Side-chain changes at a nanobody interface with a Tsi6 domain-containing protein

The site on this bacterial Tsi6 domain-containing protein poses a mixed chemical problem. Its mostly helical surface sets acidic, basic and amide side chains beside aromatic and aliphatic ones, so a binder must cover nonpolar patches without stranding polar groups away from water. The binder here is a nanobody of 126 residues. All structures and effects on binding come from a model that predicts complexes and scores their interfaces, and none is measured.

Target sequence: MSQEDIKIAICKRALATFLTKKNVVEPQIQESIVNQLNFLISYFQGLNSDREKLFELTFGHFATREIDPSEEEIISALKSAFYVASQTRNGLKLDLKVLGIDT

Starting nanobody sequence: EVQLVESGGGLVQPGGSLRLSCAASGFTFRYYYMSWVRQAPGKGLEWIGRIGLSGRTDYNPSLKSLVTISRDNSKNTLYLQMNSLRAEDTATYYCAREDLGSFGSPPNNLGALDYWGQGTTVTVSS

Predicted structure:
């Protein structure tokens, strides 16, 4: 299983997990999170090459500030996807132990 | 409440330079793409450029050599530097905020701009 396959799977899981509940965040923030995750999925699929947008992601901040802390599964999934984006923009490989700890 | 207040407009001689400011309040400025748009008397809206969260800029190709957009997130302020001004640059200049949910919109899509300032007028005249 390639690093890119793992990145896509983590971002798809985060999107699916985020959408399991309604009204977790304000509608505009919900739309932002969805669009950011869709950007990441398309980026790792090779369908979007805009590397600069990796540095303009905010959904990791939204996970810590805008979501009720009791939503642990959603927050953990979003944080895992943001870790993937952060490692990618810094030219680093995923540490699978970090990702396994968050599950 | 969201507020965008432009300043720095006025009368300037041909060939002159001017820096416009846009003071933002009522929202977390650093999360938003911001744009400058202008409207000459009797004309439609003309997109000038957009600045992203990391400082990435996109410009209208016809204005690219004349303008520079910058932002200072610590002061919640957007800037437009204009150089070598000519009579055709006479216009009302607006700053505008891009809707947070439109992540990935084309930079020249004015429909993505959800709040606009009242504008500041620049007149280029001898």
């Amino acid at each position: 299983m390639s690093q890119e396959d793992i990145k896509i799977a983590i971002c798809k899981r985060a999107l699916a997990t985020f959408l399991t509940k309604k009204n977790v965040v304000e509608p505009q923030i919900q739309e932002s999170i969805v669009n950011q995750l869709n950007f990441l999925i398309s980026y790792f699929q090779g369908l979007n090459s805009d590397r600069e947008k990796l540095f303009e992601l905010t959904f990791g901040h939204f996970a810590t500030r805008e979501i009720d802390p009791s939503e642990e599964e959603i927050i953990s999934a979003l944080k895992s996807a943001f870790y993937v984006a952060s490692q990618t923009r810094n030219g680093l490989k995923l540490d699978l132990k970090v990702l396994g700890i968050d599950t | 409440e969201v507020q965008l207040v432009e300043s720095g407009g006025g009368l300037v001689q041909p060939g002159g330079s001017l820096r416009l400011s846009c003071a933002a309040s009522g929202f977390t400025f650093r999360y938003y793409y911001m744009s400058w748009v202008r409207q000459a008397p009797g004309k439609g809206l003309e997109w000038i450029g957009r600045i992203g969260l990391s400082g990435r800029t996109d410009y209208n190709p016809s204005l690219k050599s004349l303008v520079t957009i910058s932002r200072d997130n610590s002061k919640n302020t957007l800037y437009l530097q204009m150089n070598s001004l000519r009579a055709e640059d006479t216009a009302t200049y607006y700053c505008a905020r891009e809707d947070l949910g439109s992540f990935g919109s084309p930079p020249n899509n004015l429909g993505a701009l959800d709040y606009w300032g009242q504008g500041t007028t620049v007149t280029v005249s001898s």

Numbering is sequential along each chain and follows no antibody scheme. Every change is made in the nanobody, on the best design so far, called the incumbent, and is judged against it.

The first design combines p.Ser54Lys in CDR2 with p.Phe103Glu in CDR3, and predicted binding is greatly reduced. In the starting nanobody, Ser54 hydrogen-bonds to target Glu56 through both backbone and side chain, while Phe103 lies against target Asn35, Gln36, Phe39, Lys53 and Leu57. The variant has no reliable placement. A carboxylate plausibly suits that partly nonpolar patch poorly, although either change could be responsible.

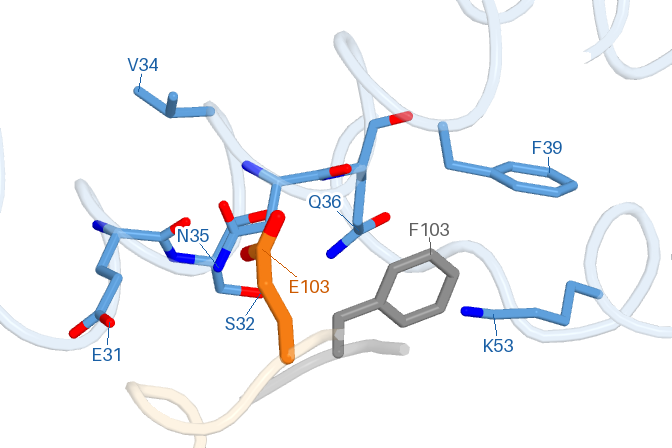
The p.Phe103Glu change overlaid on the incumbent's pose, with the old side chain gray, the new one orange and target residues, including Asn35, Gln36, Phe39 and Lys53, blue. These views use one predicted model apiece and draw its polar contacts as dashes; the text goes by what most predictions agree on, which may be fewer bonds.

With p.Leu53Ile in CDR2 and p.Gly101Ile in CDR3, the design is far inferior by the score. Both original residues hydrogen-bond through their backbones, Leu53 to target Glu56 and Gly101 to target Asn35. The model cannot settle on a binding geometry, perhaps because a branched side chain does not fit where glycine approaches the helix.

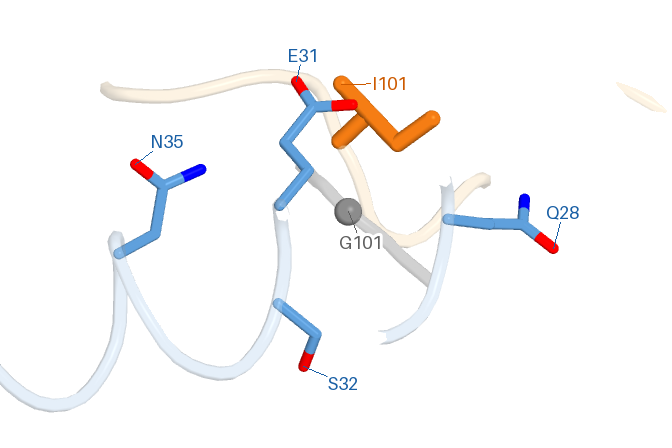
The p.Gly101Ile change overlaid on the incumbent's pose, near target Gln28, Glu31, Ser32 and Asn35.

Pairing p.Ser54Asn with p.Arg56Lys in CDR2 is expected to give a much weaker binder. The incumbent's Ser54 bonds to target Glu56, and its Arg56 forms a salt bridge with target Asp50 and rests on target Glu52. No dependable complex emerges, which suggests that conserving polarity and charge is not enough at one or both positions.

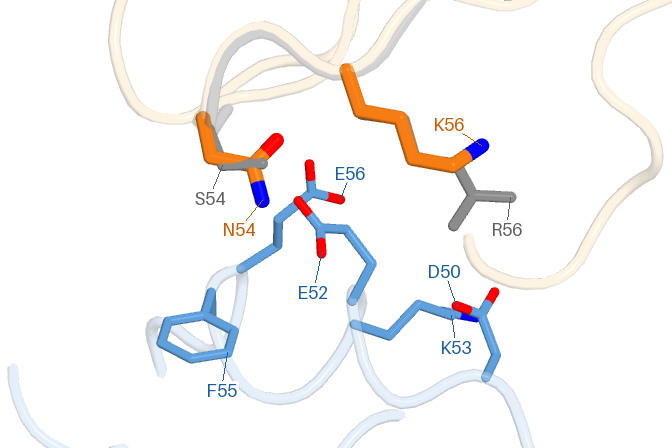
The p.Ser54Asn and p.Arg56Lys changes overlaid on the incumbent's pose, near target Asp50, Glu52 and Glu56.

The CDR3 changes p.Phe103Trp and p.Gly104Tyr sharply reduce predicted binding. Beforehand, Phe103 occupies the patch around target Phe39, and Gly104 only grazes target Lys53. Adjacent large rings may crowd the loop, but the variant's placement is too uncertain to show this, and the changes cannot be judged separately here.

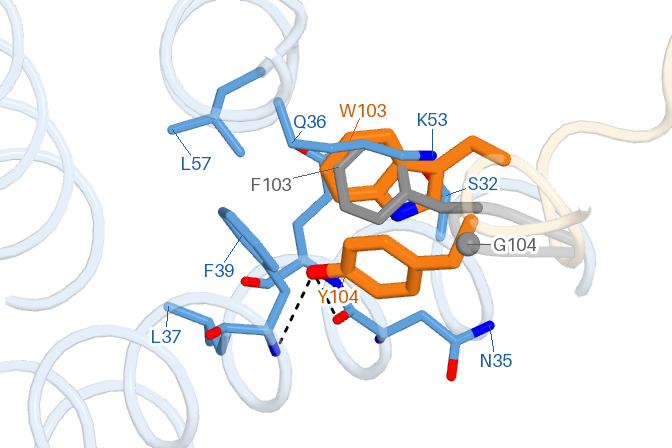
The p.Phe103Trp and p.Gly104Tyr changes, with target Asn35, Gln36, Phe39, Lys53 and Leu57.

A design carrying p.Ser54Thr and p.Gly101Leu is far inferior by the score. It alters the residues that bond to target Glu56 and Asn35, respectively, and yields no trustworthy pose. Tight space at either position is a possible cause. The starting nanobody remains the incumbent.

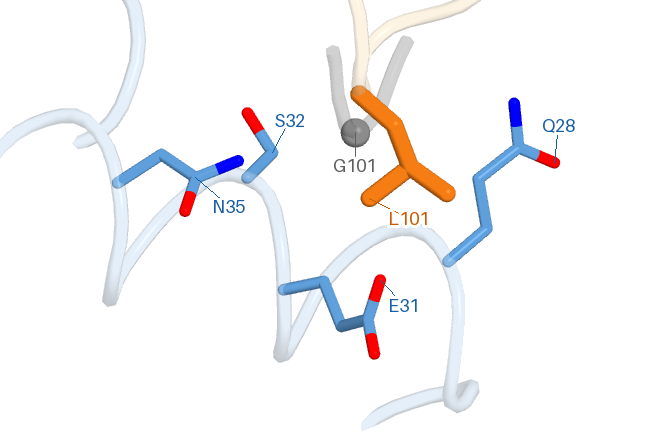
The p.Gly101Leu change, with target Gln28, Glu31, Ser32 and Asn35.

With p.Gly52Lys and p.Leu53Val in CDR2, predicted binding is improved. Where Gly52 scarcely reaches target Glu56, Lys52 lies against it and forms a salt bridge with target Glu52. Val53 keeps the backbone bond to target Glu56 and shifts its packing to target Thr58. In CDR1, Tyr31 trades target His61 for Glu66, Tyr33 loses its hydrogen bond to target Glu56, and Arg30 comes near the like-charged target Arg65. A cation beside acidic residues is a reasonable explanation, though neither change is isolated. Both are carried forward.

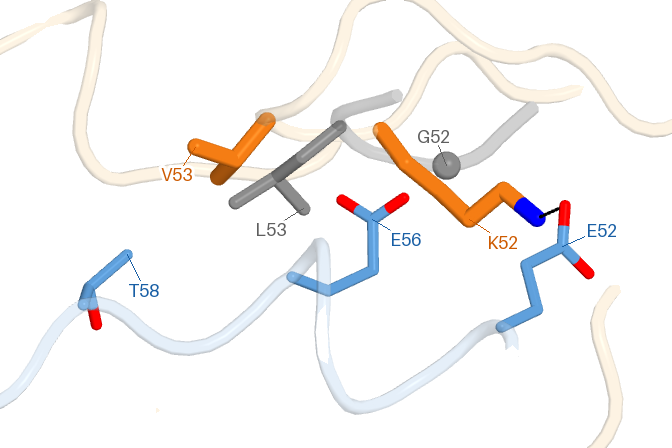
The p.Gly52Lys and p.Leu53Val changes, with target Glu52, Glu56 and Thr58.

The single change p.Phe103Asp is expected to make a much weaker binder. It removes the ring that contacts target Asn35, Gln36, Phe39, Lys53, Glu56 and Leu57, and the nanobody is no longer placed reliably. The likely costs are lost packing and a negative charge brought near target Glu56.

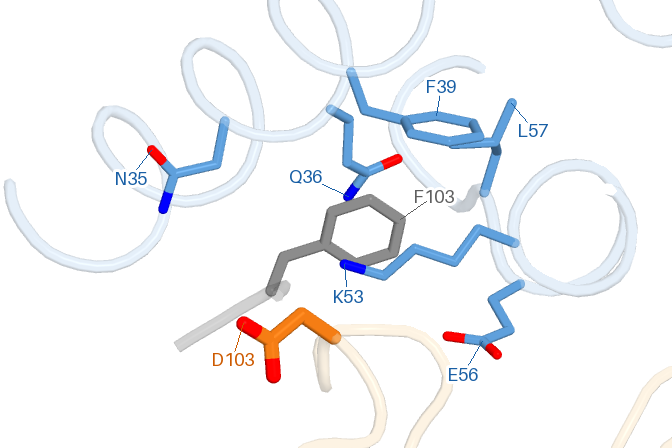
The p.Phe103Asp change, with target Asn35, Gln36, Phe39, Lys53, Glu56 and Leu57.

On its own, p.Gly104Tyr is inferior by the score. The tyrosine rests on target Lys53, which glycine only brushes, but binder Tyr32 loses a hydrogen bond to target Gln28. The added packing may come at the expense of a loop shape that glycine permits.

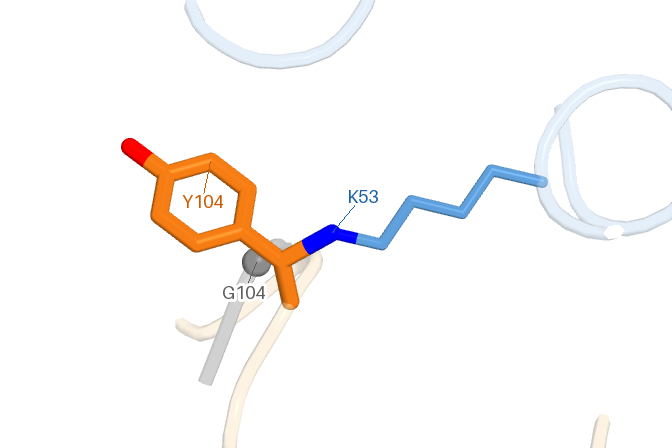
The p.Gly104Tyr change beside target Lys53.

The CDR3 change p.Asp99Arg improves predicted binding. Asp99 touches and hydrogen-bonds to target Gln28 but sits close to the negative charge of target Glu31, whereas Arg99 forms a salt bridge with that glutamate. Binder Leu100 gains a backbone bond to target Gln28 as binder Tyr32 loses its own bond there. Replacing repulsion with attraction probably explains the gain, and this design becomes the incumbent.

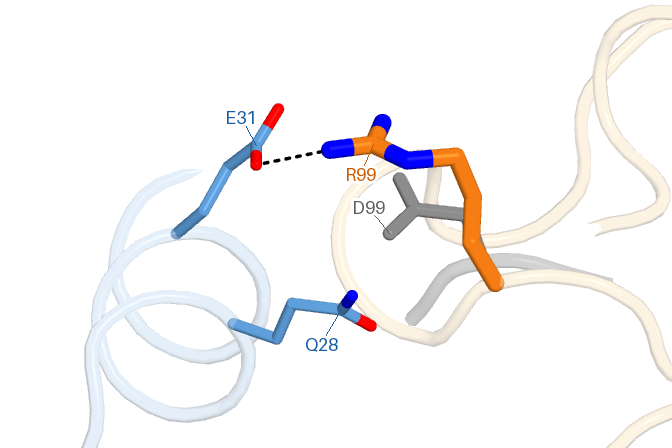
The p.Asp99Arg change, with target Gln28 and Glu31.

Combining p.Arg30Tyr in CDR1 with p.Phe103Trp gives a design that is far superior by the score. Tyr30 replaces the like-charge encounter at target Arg65 with a hydrogen bond and lies against target His61. Trp103 retains phenylalanine's packing partners and adds a hydrogen bond to the backbone of target Glu56, as its indole NH allows. Elsewhere, binder Val53 and Arg99 gain packing on target Glu56 and Gln28, respectively, and the backbone of binder Leu100 bonds to target Ser32. Either change could account for the result, and both enter the incumbent.

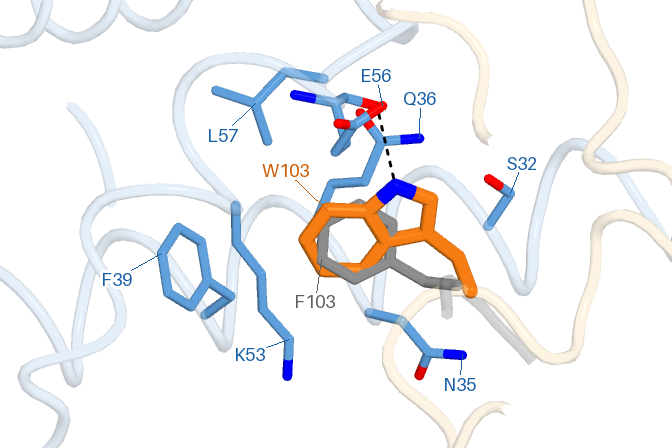
The p.Phe103Trp change, with target Asn35, Gln36, Phe39, Lys53, Glu56 and Leu57.

After p.Tyr31His and p.Gly101Arg, predicted binding is greatly reduced. The incumbent's Tyr31 contacts target Phe62 and hydrogen-bonds to target Glu66, while its Gly101 backbone bonds to target Gln28 and Asn35. The variant has no credible pose. This again fits a need for glycine at binder position 101, without isolating it.

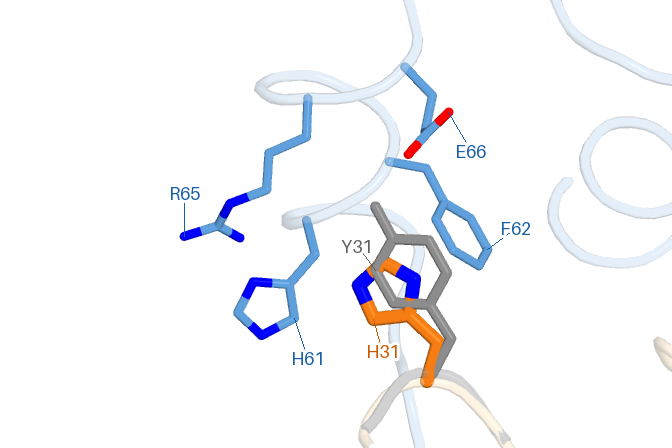
The p.Tyr31His change overlaid on the incumbent's pose, near target His61, Phe62, Arg65 and Glu66.

The design with p.Leu100Asn alone is expected to be a much weaker binder. Leu100 packs against target Gln28 and Phe62, whereas Asn100 packs against target Ile29. The backbone bond to target Ser32 survives and another forms to target Gln28, so the penalty probably reflects the loss of nonpolar cover over target Phe62.

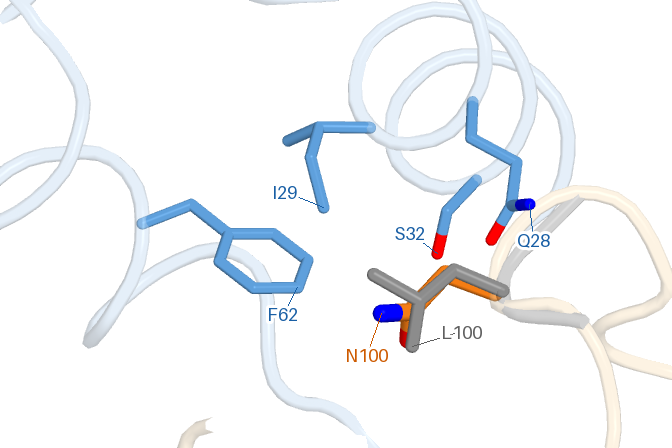
The p.Leu100Asn change, with target Gln28, Ile29, Ser32 and Phe62.

Introducing p.Tyr30Trp and p.Leu100Phe makes the design far inferior by the score. Trp30 touches target His61 and Arg65 but lacks tyrosine's hydrogen bond. Phe100 spreads across target Gln28, Ile29, Ser32 and Phe62 without the backbone bond to Ser32, and binder Arg99 and Gly101 lose their contacts with target Gln28. The larger rings appear to gain packing at the expense of polar geometry.

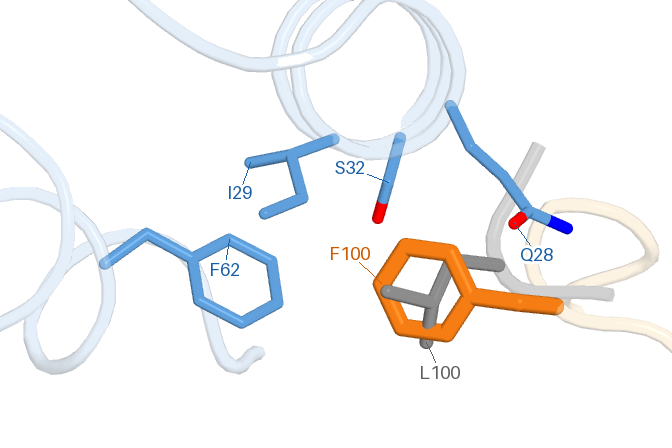
The p.Leu100Phe change, with target Gln28, Ile29, Ser32 and Phe62.

Together, p.Tyr31Lys and p.Val53Arg strongly reduce predicted binding. They replace a ring lying on target Phe62 and Glu66 and a compact side chain lying on target Glu56 and Thr58. With no reliable pose, new contacts cannot explain the result, but nearby acidic residues evidently do not guarantee a benefit from positive charge.

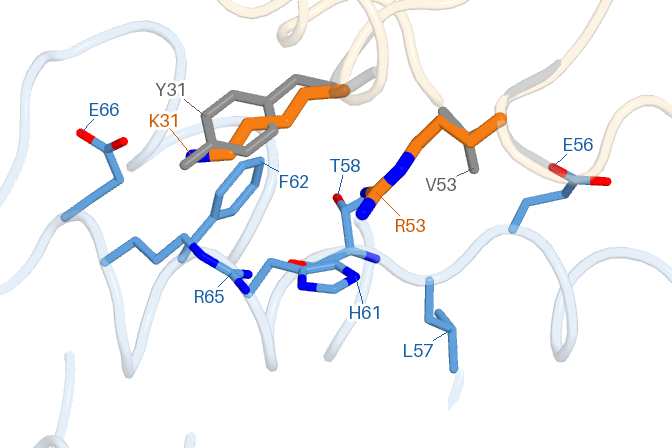
The p.Tyr31Lys and p.Val53Arg changes overlaid on the incumbent's pose, near target Glu56, Thr58, Phe62 and Glu66.

The CDR1 pair p.Tyr31Trp and p.Tyr33Pro is expected to give a weaker binder. Trp31 preserves packing on target Phe62 and Glu66 but lacks the hydrogen bond to Glu66. Tyr33 rests on target Glu56, whereas Pro33 makes no lasting contact. These losses seem to outweigh a regained salt bridge between binder Lys52 and target Glu52.

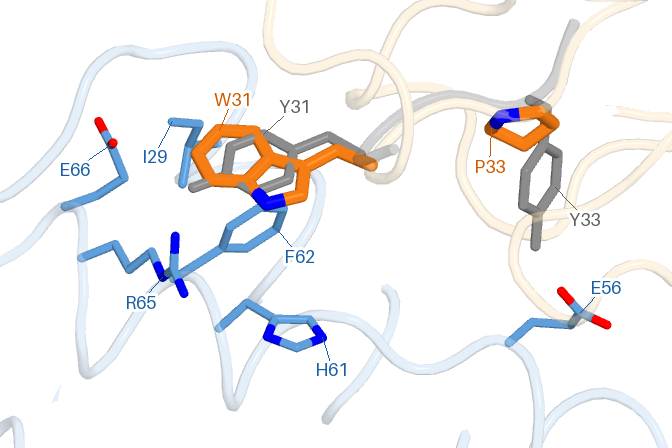
The p.Tyr31Trp and p.Tyr33Pro changes, with target Glu56, His61, Phe62 and Glu66.

With p.Tyr30Val and p.Ser54Asp, the design is far inferior by the score. Val30 gives up tyrosine's contact with target His61 and hardly reaches target Arg65. Asp54 only skims target Phe55 and lacks serine's bonds to target Glu56, plausibly because the carboxylates repel. Around that glutamate, binder Val53 loses its backbone bond and packing, binder Tyr33 exchanges packing for a bond to the target backbone, and binder Lys52 gains a salt bridge.

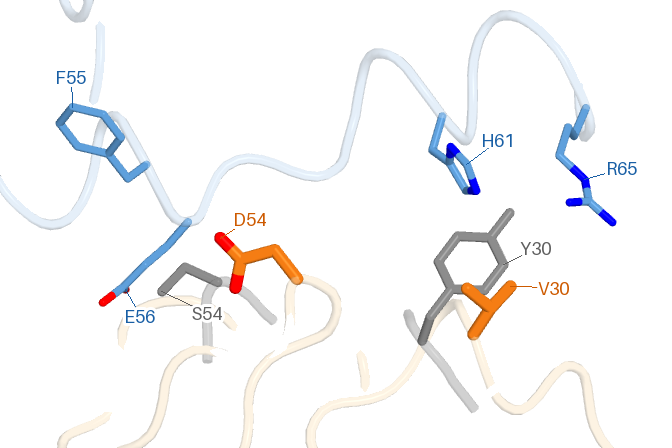
The p.Tyr30Val and p.Ser54Asp changes, with target Phe55, Glu56, His61 and Arg65.

The best design overall carries p.Arg30Tyr, p.Gly52Lys, p.Leu53Val, p.Asp99Arg and p.Phe103Trp. It is far superior to the starting nanobody by the score, and its interface is predicted with confidence.

Final nanobody sequence: EVQLVESGGGLVQPGGSLRLSCAASGFTFYYYYMSWVRQAPGKGLEWIGRIKVSGRTDYNPSLKSLVTISRDNSKNTLYLQMNSLRAEDTATYYCARERLGSWGSPPNNLGALDYWGQGTTVTVSS

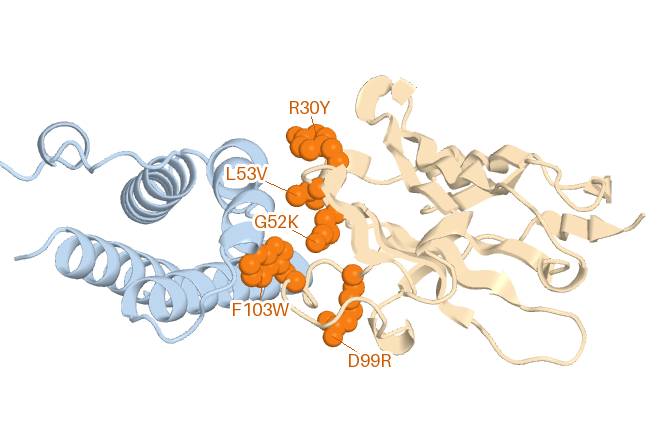
The whole final complex, with the target pale blue, the binder pale orange and the side chains that differ from the start as orange spheres.

Against this target, the predictions favor an aromatic residue at binder position 103, covering the patch around target Phe39 and Leu57, where tryptophan can also bond to the target backbone. They favor leucine at binder position 100, against target Phe62, and glycine at 104. Arginine is preferred to aspartate at binder position 99. Its salt bridge, like that of binder Lys52, is absent from the final model, so complementary charge may matter more than a fixed ion pair.

On the less direct evidence of paired changes, the predictions favor binder tyrosines at 30 and 31 for packing and hydrogen bonding to target Arg65 and Glu66, and glycine at binder position 101 for close backbone contact. Around target Glu56, they favor binder Tyr33, Lys52, a compact Val53 and a small, hydrogen-bonding Ser54, with Arg56 alongside. They disfavor designs that place acids at binder positions 54, 99 or 103, add bulk at 101 or 104, or replace Leu100 with a polar amide.